# Side-chain swaps in an antibody Fv against an iron chaperone

The target is an iron chaperone from Lactobacillaceae.

Target sequence: MKKNIEINNYINNLEEVSDQELAKHVRKIFFDNLPDDCEEKISYQMPGYYLNGPVIYFAIAAKHVGIYPTPAGVEAAVDQGLLDGYKYSKGAIQIPKNDPQFDSLIVKIIKLRVAQKIEE

Starting Fv, numbered sequentially along each chain: VH: QVQLVQSGAEVKKPGASVKVSCKASGYTFTRLYIHWVRQAPGQGLEWMGTIVVYVELTNYAQKFQGRVSMTRDTSTSTVYMELSSLRYEDTAVYYCARRTYYLSKSKNRLSLTVMIYWGQGTLVTVSS VL: QSVLTQPASVSGSPGQSITISCTGTSSDIGYRNYVSWYQQHPGKAPKLMIYESSKRSSGVSSRFSGSKSGNTASLTISGLQAEDEADYYCFSRLTARLRVFGGGTKLTVL

Computed backbone of the complex, before any changes:
């Protein structure tokens, strides 16, 4: 997957250095777990990942990372019980920055969403 | 098209373990979402758990927590269900059943309750 | 007490319509729970008939229809035929670890 300079600009515009490092970390998780033919680009003013349509997005907020795997991705995560104890809505998941399962939860959400896209 | 072929009948003693296999033939094994369901003689269907093969992510019914393990082997396109500490009431026919992510025609919507392809069943008898 | 309640048996004559109910508690067949229906003939694996409460599985006769209202799902079989004689199960997901079949309904064709 080719890295897009627009996401570099998004990261560099985050106010806190700790948030810049967190965004780099999340971007690496996305890079390592998304198909190589995904397109990385800014959409809705946040990092987005596309493979014949939207796959997943992330954004850094004050106290959490927002993960946006589309409504279908949220439903898959709910179906598997991954979101018990987390705040979420139709298309959005909030993962606290200090969550003890931060990396593993994001990886599982990505993999579930990728499984959906491969079936399409 | 896709077929699920299960291992043969087994007779086990109380306290033993059983490992039932479910081999997928056709294509796209890593896309499989497998349920395990059992049926005791003369009884209704009982859901045991699921495995999402791509992620190897499992969810087990509370009744079986600590006694059941669901795994997969991608090299042989096979899912396994292992039930330990067997009791007489575990005598049942055990089924694997497959779901797809896209059975629903609705965009961005996942069907959550669908088991479209079923294995032939595996009778496990627990007796002394 | 079953989480999903079905009548133990239902009967009808050839050509009639019958309905099998599946009733949850106040939250069991709610907003996010889809219901599916399975037919099982003796000695055979279950067969998916209805998914997402009202959609027919591929190859299923249009005589089979499903609906859901509140906490009750219904399977209706019109133009009843001898081969419809079987056990019928509703199934719903309540949580990731609580997926439940109803107790089953034996349909007899008289």
């Amino acid at each position: 997957m080719k890295k897009n300079i627009e996401i570099n600009n998004y990261i560099n515009n985050l106010e806190e250095v700790s948030d810049q490092e967190l965004a780099k970390h999340v971007r690496k998780i996305f890079f390592d777990n998304l198909p190589d033919d995904c397109e990385e680009k800014i959409s809705y003013q946040m990092p987005g990942y596309y493979l014949n349509g939207p796959v997943i997005y992330f954004a850094i907020a004050a106290k959490h990372v927002g993960i946006y795997p589309t409504p279908a991705g949220v439903e898959a995560a709910v179906d598997q019980g991954l979101l018990d104890g987390y705040k979420y809505s139709k298309g959005a998941i909030q993962i606290p920055k200090n969550d003890p399962q931060f990396d593993s939860l994001i990886v599982k959400i990505i993999k579930l969403r990728v499984a959906q896209k491969i079936e399409e | 098209q896709v077929q699920l072929v299960q291992s043969g009948a087994e007779v086990k003693k109380p306290g033993a373990s059983v490992k039932v296999s479910c081999k997928a033939s056709g294509y796209t094994f890593t896309r499989l979402y497998i349920h395990w369901v059992r049926q005791a003689p003369g009884q209704g269907l009982e859901w045991m758990g699921t495995i999402v093969v791509y992620v190897e992510l499992t969810n087990y019914a509370q009744k079986f927590q600590g006694r059941v393990s669901m795994t997969r082997d991608t090299s042989t396109s096979t899912v396994y269900m292992e039930l330990s500490s067997l009791r007489y009431e575990d005598t049942a026919v055990y089924y694997c059943a497959r779901r797809t992510y896209y059975l629903s025609k609705s965009k961005n919507r996942l069907s959550l309750t669908v088991m479209i392809y079923w294995g032939q069943g595996t009778l496990v008898t627990v007796s002394s | 007490q079953s989480v999903l309640t079905q009548p133990a048996s239902v009967s009808g004559s050839p050509g009639q319509s019958i309905t099998i109910s599946c009733t949850g508690t106040s939250s069991d067949i709610g907003y996010r729970n889809y219901v599916s229906w399975y037919q099982q003939h003796p000695g055979k694996a279950p067969k998916l008939m209805i998914y997402e409460s009202s959609k027919r599985s591929s190859g299923v006769s249009s005589r089979f229809s499903g609906s859901k209202s509140g906490n009750t799902a219904s399977l209706t079989i019109s133009g009843l035929q001898a081969e419809d004689e079987a056990d019928y199960y509703c199934f719903s997901r309540l949580t990731a670890r609580l997926r439940v079949f109803g107790g089953g309904t034996k349909l007899t064709v008289l």

All structures and outcomes here are computed predictions, with no binding measurements behind them.

## Step 1: heavy N108→Q

Heavy N108→Q, in CDR-H3, leaves the ranking about the same. The asparagine only grazes target P71 and A72, and the longer glutamine finds no lasting partner. Heavy V52 also loses contact with target L112. The starting design remains the template, the best design so far on which each step builds.

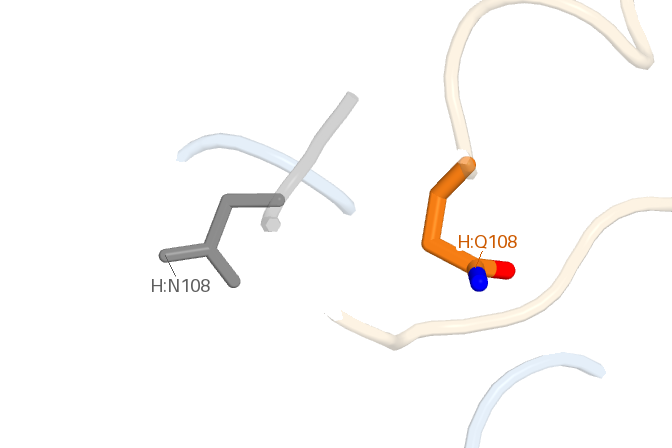
Heavy N108→Q with the old binder laid onto the new pose, the old side chain gray and the new one orange; target residues, blue in close-ups, are too distant to be drawn here. In every panel, a dashed line is a polar contact in that particular model; only those that persist from model to model count as bonds in the text.

## Step 2: heavy R31→G and R99→Y

Together, heavy R31→G in CDR-H1 and heavy R99→Y in CDR-H3 rank better. R31 lies against target I118 and E119 and hydrogen-bonds to the I118 backbone, whereas glycine merely brushes this helix. Y99 gives up the arginine's salt bridge to target D79 without a steady replacement, while heavy Y54 gains contact with target I118.

These mostly lost contacts do not explain the improvement, and neither swap can be credited alone. Both enter the template.

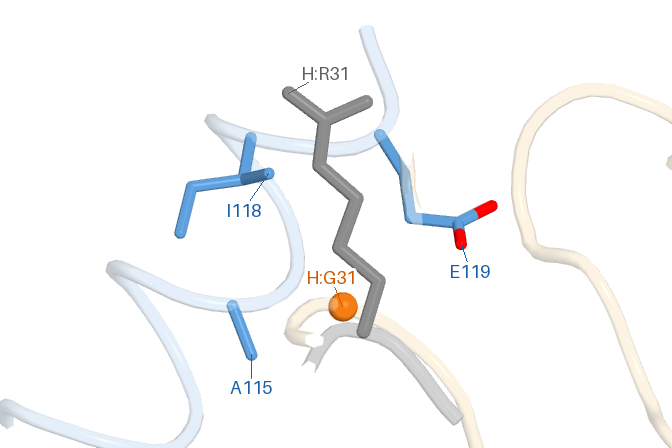
Heavy R31→G beside target A115, I118 and E119.

## Step 3: light R93→Y and A96→H

Light R93→Y and A96→H, both in CDR-L3, rank far worse. In the template, R93 forms a salt bridge with target D79 and hydrogen-bonds to the backbone of target V78 and D79, while A96 rests against target Q80. The variant cannot be placed reliably on the target. Tyrosine lacks the charge that suits D79, and histidine may crowd Q80, but their effects are not separated.

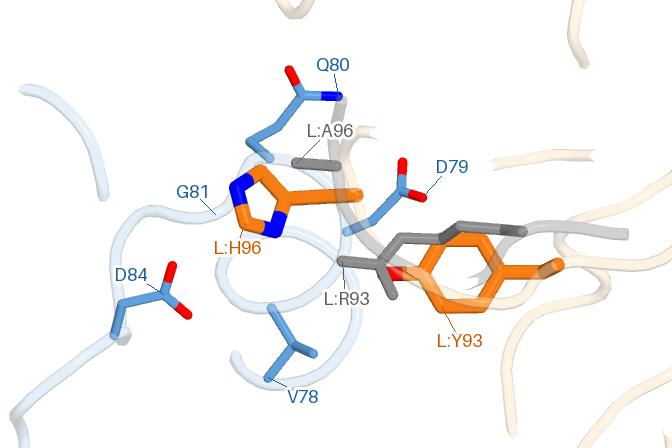
Light R93→Y and A96→H with target V78, D79, Q80, G81 and D84.

## Step 4: light L98→Q

With light L98→Q in CDR-L3, the design ranks far worse. The leucine has no persistent target contact, yet the glutamine variant has no dependable binding pose. Direct contacts offer no explanation; the hydrophobic side chain may support the loop that presents light R93 and R99 to target D79.

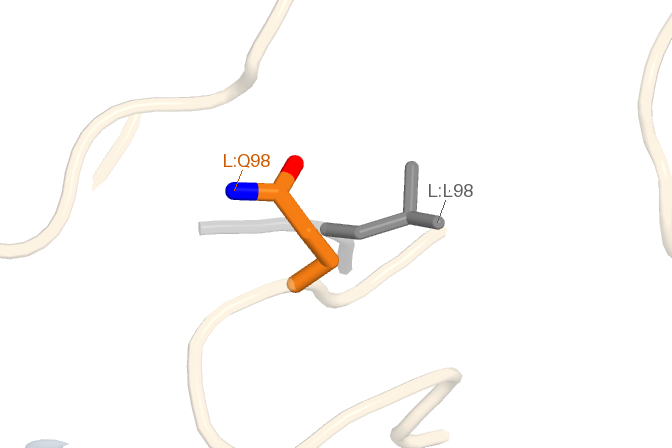
Light L98→Q, with no target residue near enough to be drawn.

## Step 5: heavy Y33→F and T100→K

Heavy Y33→F in CDR-H1 and heavy T100→K in CDR-H3 are jointly predicted to strengthen binding. In the template, Y33 only skims target A76, Q80 and L112. Without the hydroxyl, F33 settles against target L112 and A115, a nonpolar patch that plausibly suits a plain aromatic ring. K100 loses the threonine's hydrogen bond to target E119 and makes only marginal contact there.

Elsewhere, heavy Y27 gains contact with target E119, including a hydrogen bond to its backbone, and heavy Y101 gains a hydrogen bond to target D79. Heavy V55 loses contact with target L112. The improvement belongs to the pair, and both swaps are carried forward.

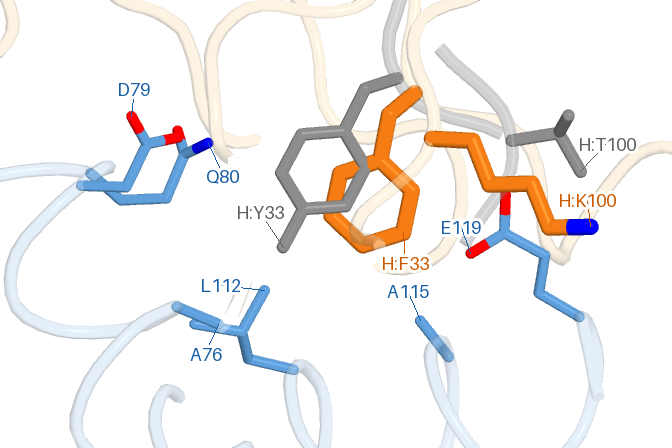
Heavy Y33→F and T100→K with target A76, D79, Q80, L112, A115 and E119.

## Step 6: heavy L103→R and light R97→G

Combining heavy L103→R in CDR-H3 with light R97→G in CDR-L3 ranks far worse. Neither original residue touches the target consistently, and the variant's placement is uncertain. An indirect effect on either loop is possible, but this step cannot assign it.

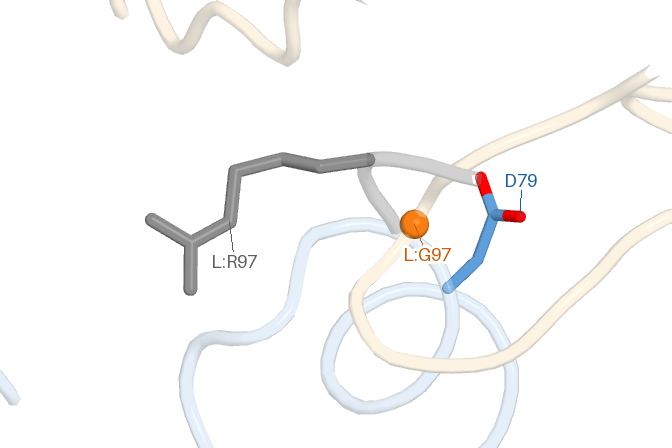
Light R97→G near target D79, with the variant laid onto the earlier design's pose.

## Step 7: light R97→G

On its own, light R97→G is predicted to destabilize the complex greatly. The arginine has no steady target partner, and the glycine just grazes target D79, Q80 and G81. Light A96 loses contact with target Q80, and heavy Y99 loses a hydrogen bond that it makes to target D79 in the current template.

Glycine may loosen CDR-L3, or the lost positive charge may matter near the acidic D79. This swap could by itself account for the drop in step 6.

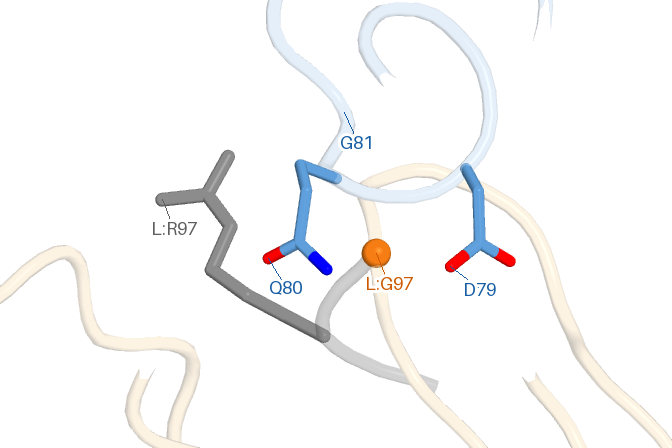
Light R97→G with target D79, Q80 and G81, the old binder laid onto the new pose.

## Step 8: heavy T28→N

The ranking hardly moves with heavy T28→N in CDR-H1. Both small polar side chains lie against target I118. Heavy R98 gains contact with target E119, while heavy Y99 loses its hydrogen bond to target D79. Losing that bond appears tolerable, so it probably does not explain step 7. The template keeps T28.

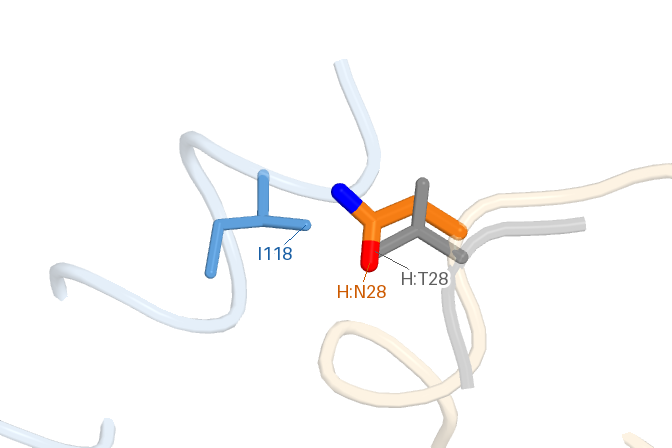
Heavy T28→N beside target I118.

## Step 9: heavy T28→N and light R97→G

Pairing heavy T28→N with light R97→G ranks far worse. N28 keeps the threonine's contact with target I118, and G97 again only brushes target D79 to G81. The backbone of light A96 gains a hydrogen bond to target D84, but target D79 loses its salt bridge with light R93 and its hydrogen bond with heavy Y99. Heavy Y27 also loses its side-on contact with target E119. Steps 7 and 8 point to R97→G as the cause, probably through a disturbed CDR-L3.

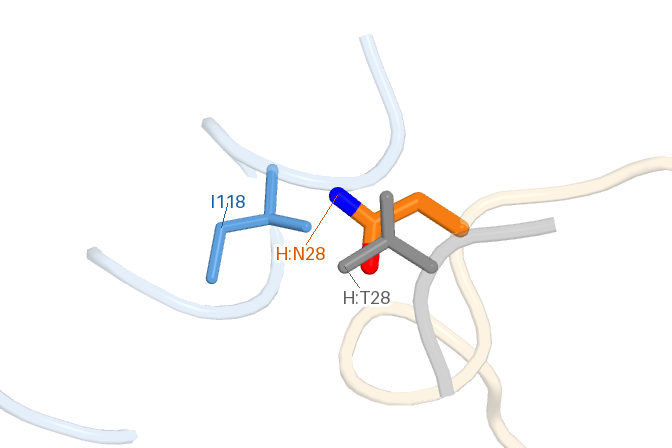
Heavy T28→N next to target I118.

## Step 10: heavy G31→Y

Heavy G31→Y in CDR-H1 is predicted to stabilize the complex. Where glycine scarcely reaches target A115, I118 and E119, tyrosine lies against them, and its broad ring probably helps by covering this partly nonpolar helix face. Heavy F33 gains contact with target Q116, and heavy V55 with target K108.

The improvement comes even though heavy Y27 releases target E119 and heavy T28 loses its close contact with target I118. Y31 joins the template.

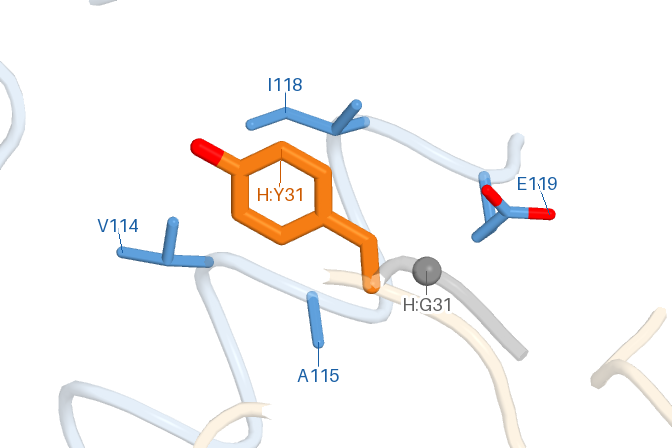
Heavy G31→Y with target V114, A115, I118 and E119.

## Step 11: heavy T28→I and N108→K

Heavy T28→I in CDR-H1 and heavy N108→K in CDR-H3 together rank about level with the template. T28 grazes target E119, and isoleucine adds only a faint contact with target I118. Position 108 skims target K90 as either asparagine or lysine. Both sites seem too peripheral for added hydrophobicity or charge to matter much, and neither swap is kept.

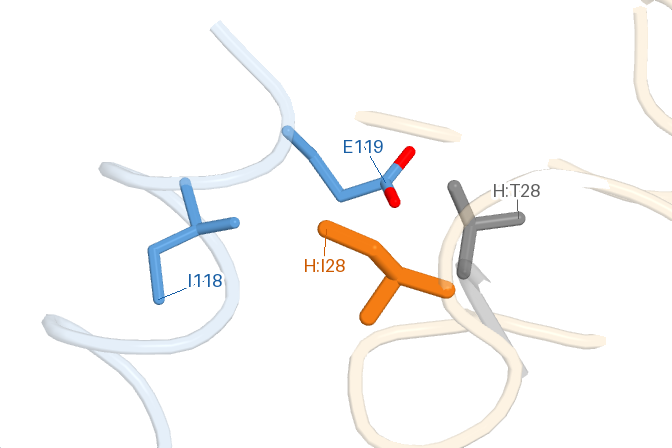
Heavy T28→I near target I118 and E119.

## Step 12: heavy T28→N

Heavy T28→N, now alongside heavy Y31, makes no appreciable difference to the ranking. Threonine and asparagine both make only glancing contact with target E119, although heavy Y31 loses its contact with that residue. Position 28 again looks permissive, and the template stands.

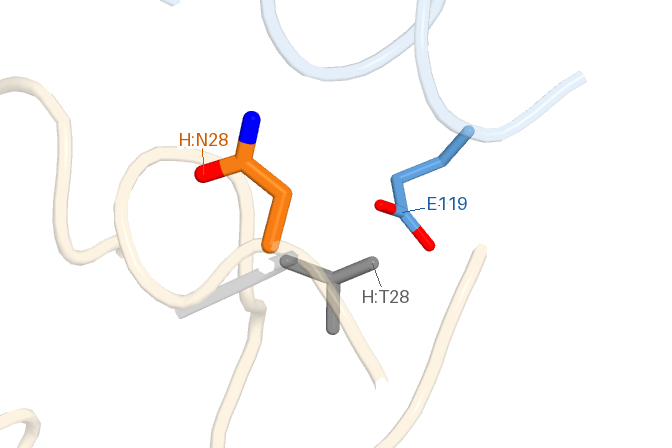
Heavy T28→N near target E119.

## Step 13: heavy Y54→L and light R97→G

Heavy Y54→L in CDR-H2, combined with light R97→G, ranks far worse. In the template, Y54 covers target K111, V114 and A115, while R97 has no lasting target contact. The variant yields no trustworthy pose. Because R97→G causes a large drop alone, this step says little about leucine at position 54.

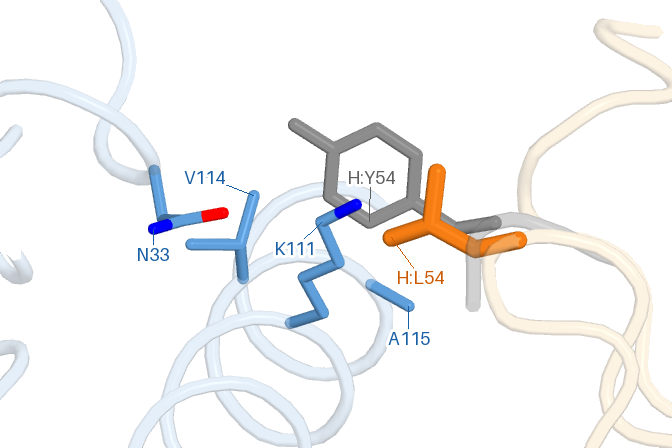
Heavy Y54→L with target N33, K111, V114 and A115.

## Step 14: heavy Y31→K and N108→Q

Heavy Y31→K in CDR-H1, together with heavy N108→Q in CDR-H3, is predicted to weaken binding sharply. K31 contacts target I118 and hydrogen-bonds to its backbone, much as the starting arginine does, but gives up the tyrosine's contacts with target A115 and E119. Heavy F33 loses target Q116, and heavy V55 loses target K108. Q108 stays marginal, brushing target E75 as well as K90.

Since N108→Q is neutral in step 1, the lysine is the likelier cause, though it is not tested alone. A flexible charged chain may cover this helix less well than a ring.

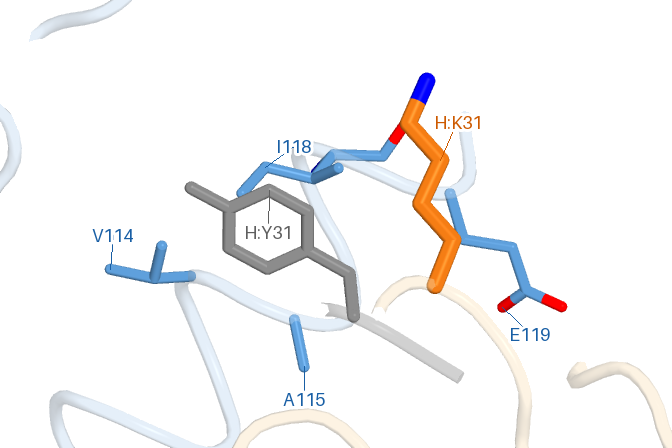
Heavy Y31→K with target V114, A115, I118 and E119.

## Step 15: heavy Y31→G and Y54→L

The pair heavy Y31→G and Y54→L ranks worse. L54 retains the tyrosine's contacts with target K111, V114 and A115, but G31 hardly reaches target A115, I118 and E119. Heavy T28 regains target I118, while heavy F33 loses target Q116 and E119 and heavy V55 loses target K108. This largely reverses step 10, so removing the ring at position 31 may be explanation enough; the leucine's own effect is unresolved.

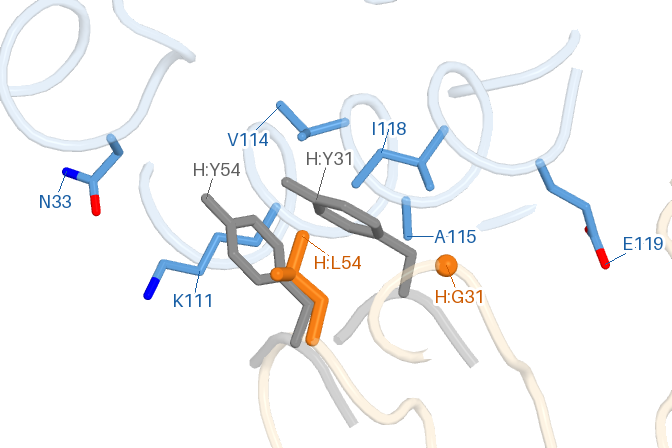
Heavy Y31→G and Y54→L with target N33, K111, V114, A115, I118 and E119.

## Final design

The best design is the template from step 10. It carries heavy R31→Y, Y33→F, R99→Y and T100→K, with the light chain unchanged. It ranks far better than the start, and its interface is predicted with confidence.

Final sequence: VH: QVQLVQSGAEVKKPGASVKVSCKASGYTFTYLFIHWVRQAPGQGLEWMGTIVVYVELTNYAQKFQGRVSMTRDTSTSTVYMELSSLRYEDTAVYYCARYKYYLSKSKNRLSLTVMIYWGQGTLVTVSS VL: QSVLTQPASVSGSPGQSITISCTGTSSDIGYRNYVSWYQQHPGKAPKLMIYESSKRSSGVSSRFSGSKSGNTASLTISGLQAEDEADYYCFSRLTARLRVFGGGTKLTVL

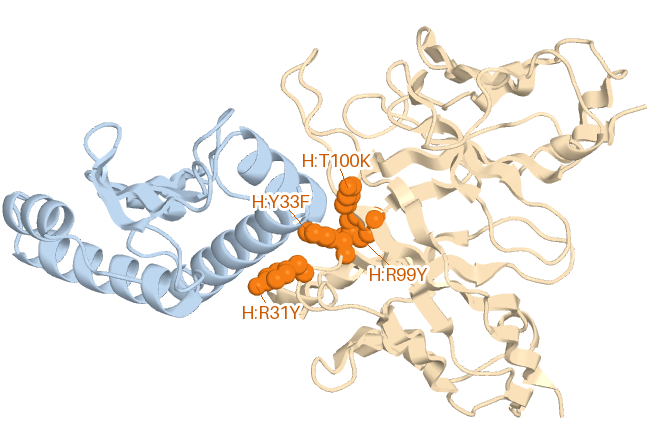
The whole final complex, with the target pale blue, the binder pale orange and the side chains that differ from the start as orange spheres.

## What the predictions favor

Along the target helix from K108 to E119, the predictions favor aromatic and nonpolar side chains. Heavy Y31 covers target A115, I118 and E119, and its advantage over glycine is the only gain traced to a single swap. Heavy F33 meets target L112, A115, Q116 and E119, while heavy V52, Y54 and V55 extend the coverage. Heavy R98 adds a salt bridge to target E119.

Around target D79 and Q80, the favored design supplies positive charge and hydrogen bonds. Light R93 and R99 pair with D79 and bind the local backbone, heavy N59, Y99 and Y101 hydrogen-bond to Q80, and Y101 also bonds to D79. Small light A96 fits against Q80. Nearby, heavy L57 reaches target L82, and heavy L110 lies against target A72, E75 and A76.

The predictions argue against glycine, and probably lysine, at heavy 31, while swaps at heavy 28 and 108 offer little. They most consistently disfavor altering CDR-L3: light R97→G, L98→Q and the R93→Y/A96→H pair all rank far worse. Light R97 and L98 are therefore worth preserving even though neither makes a steady contact with the target.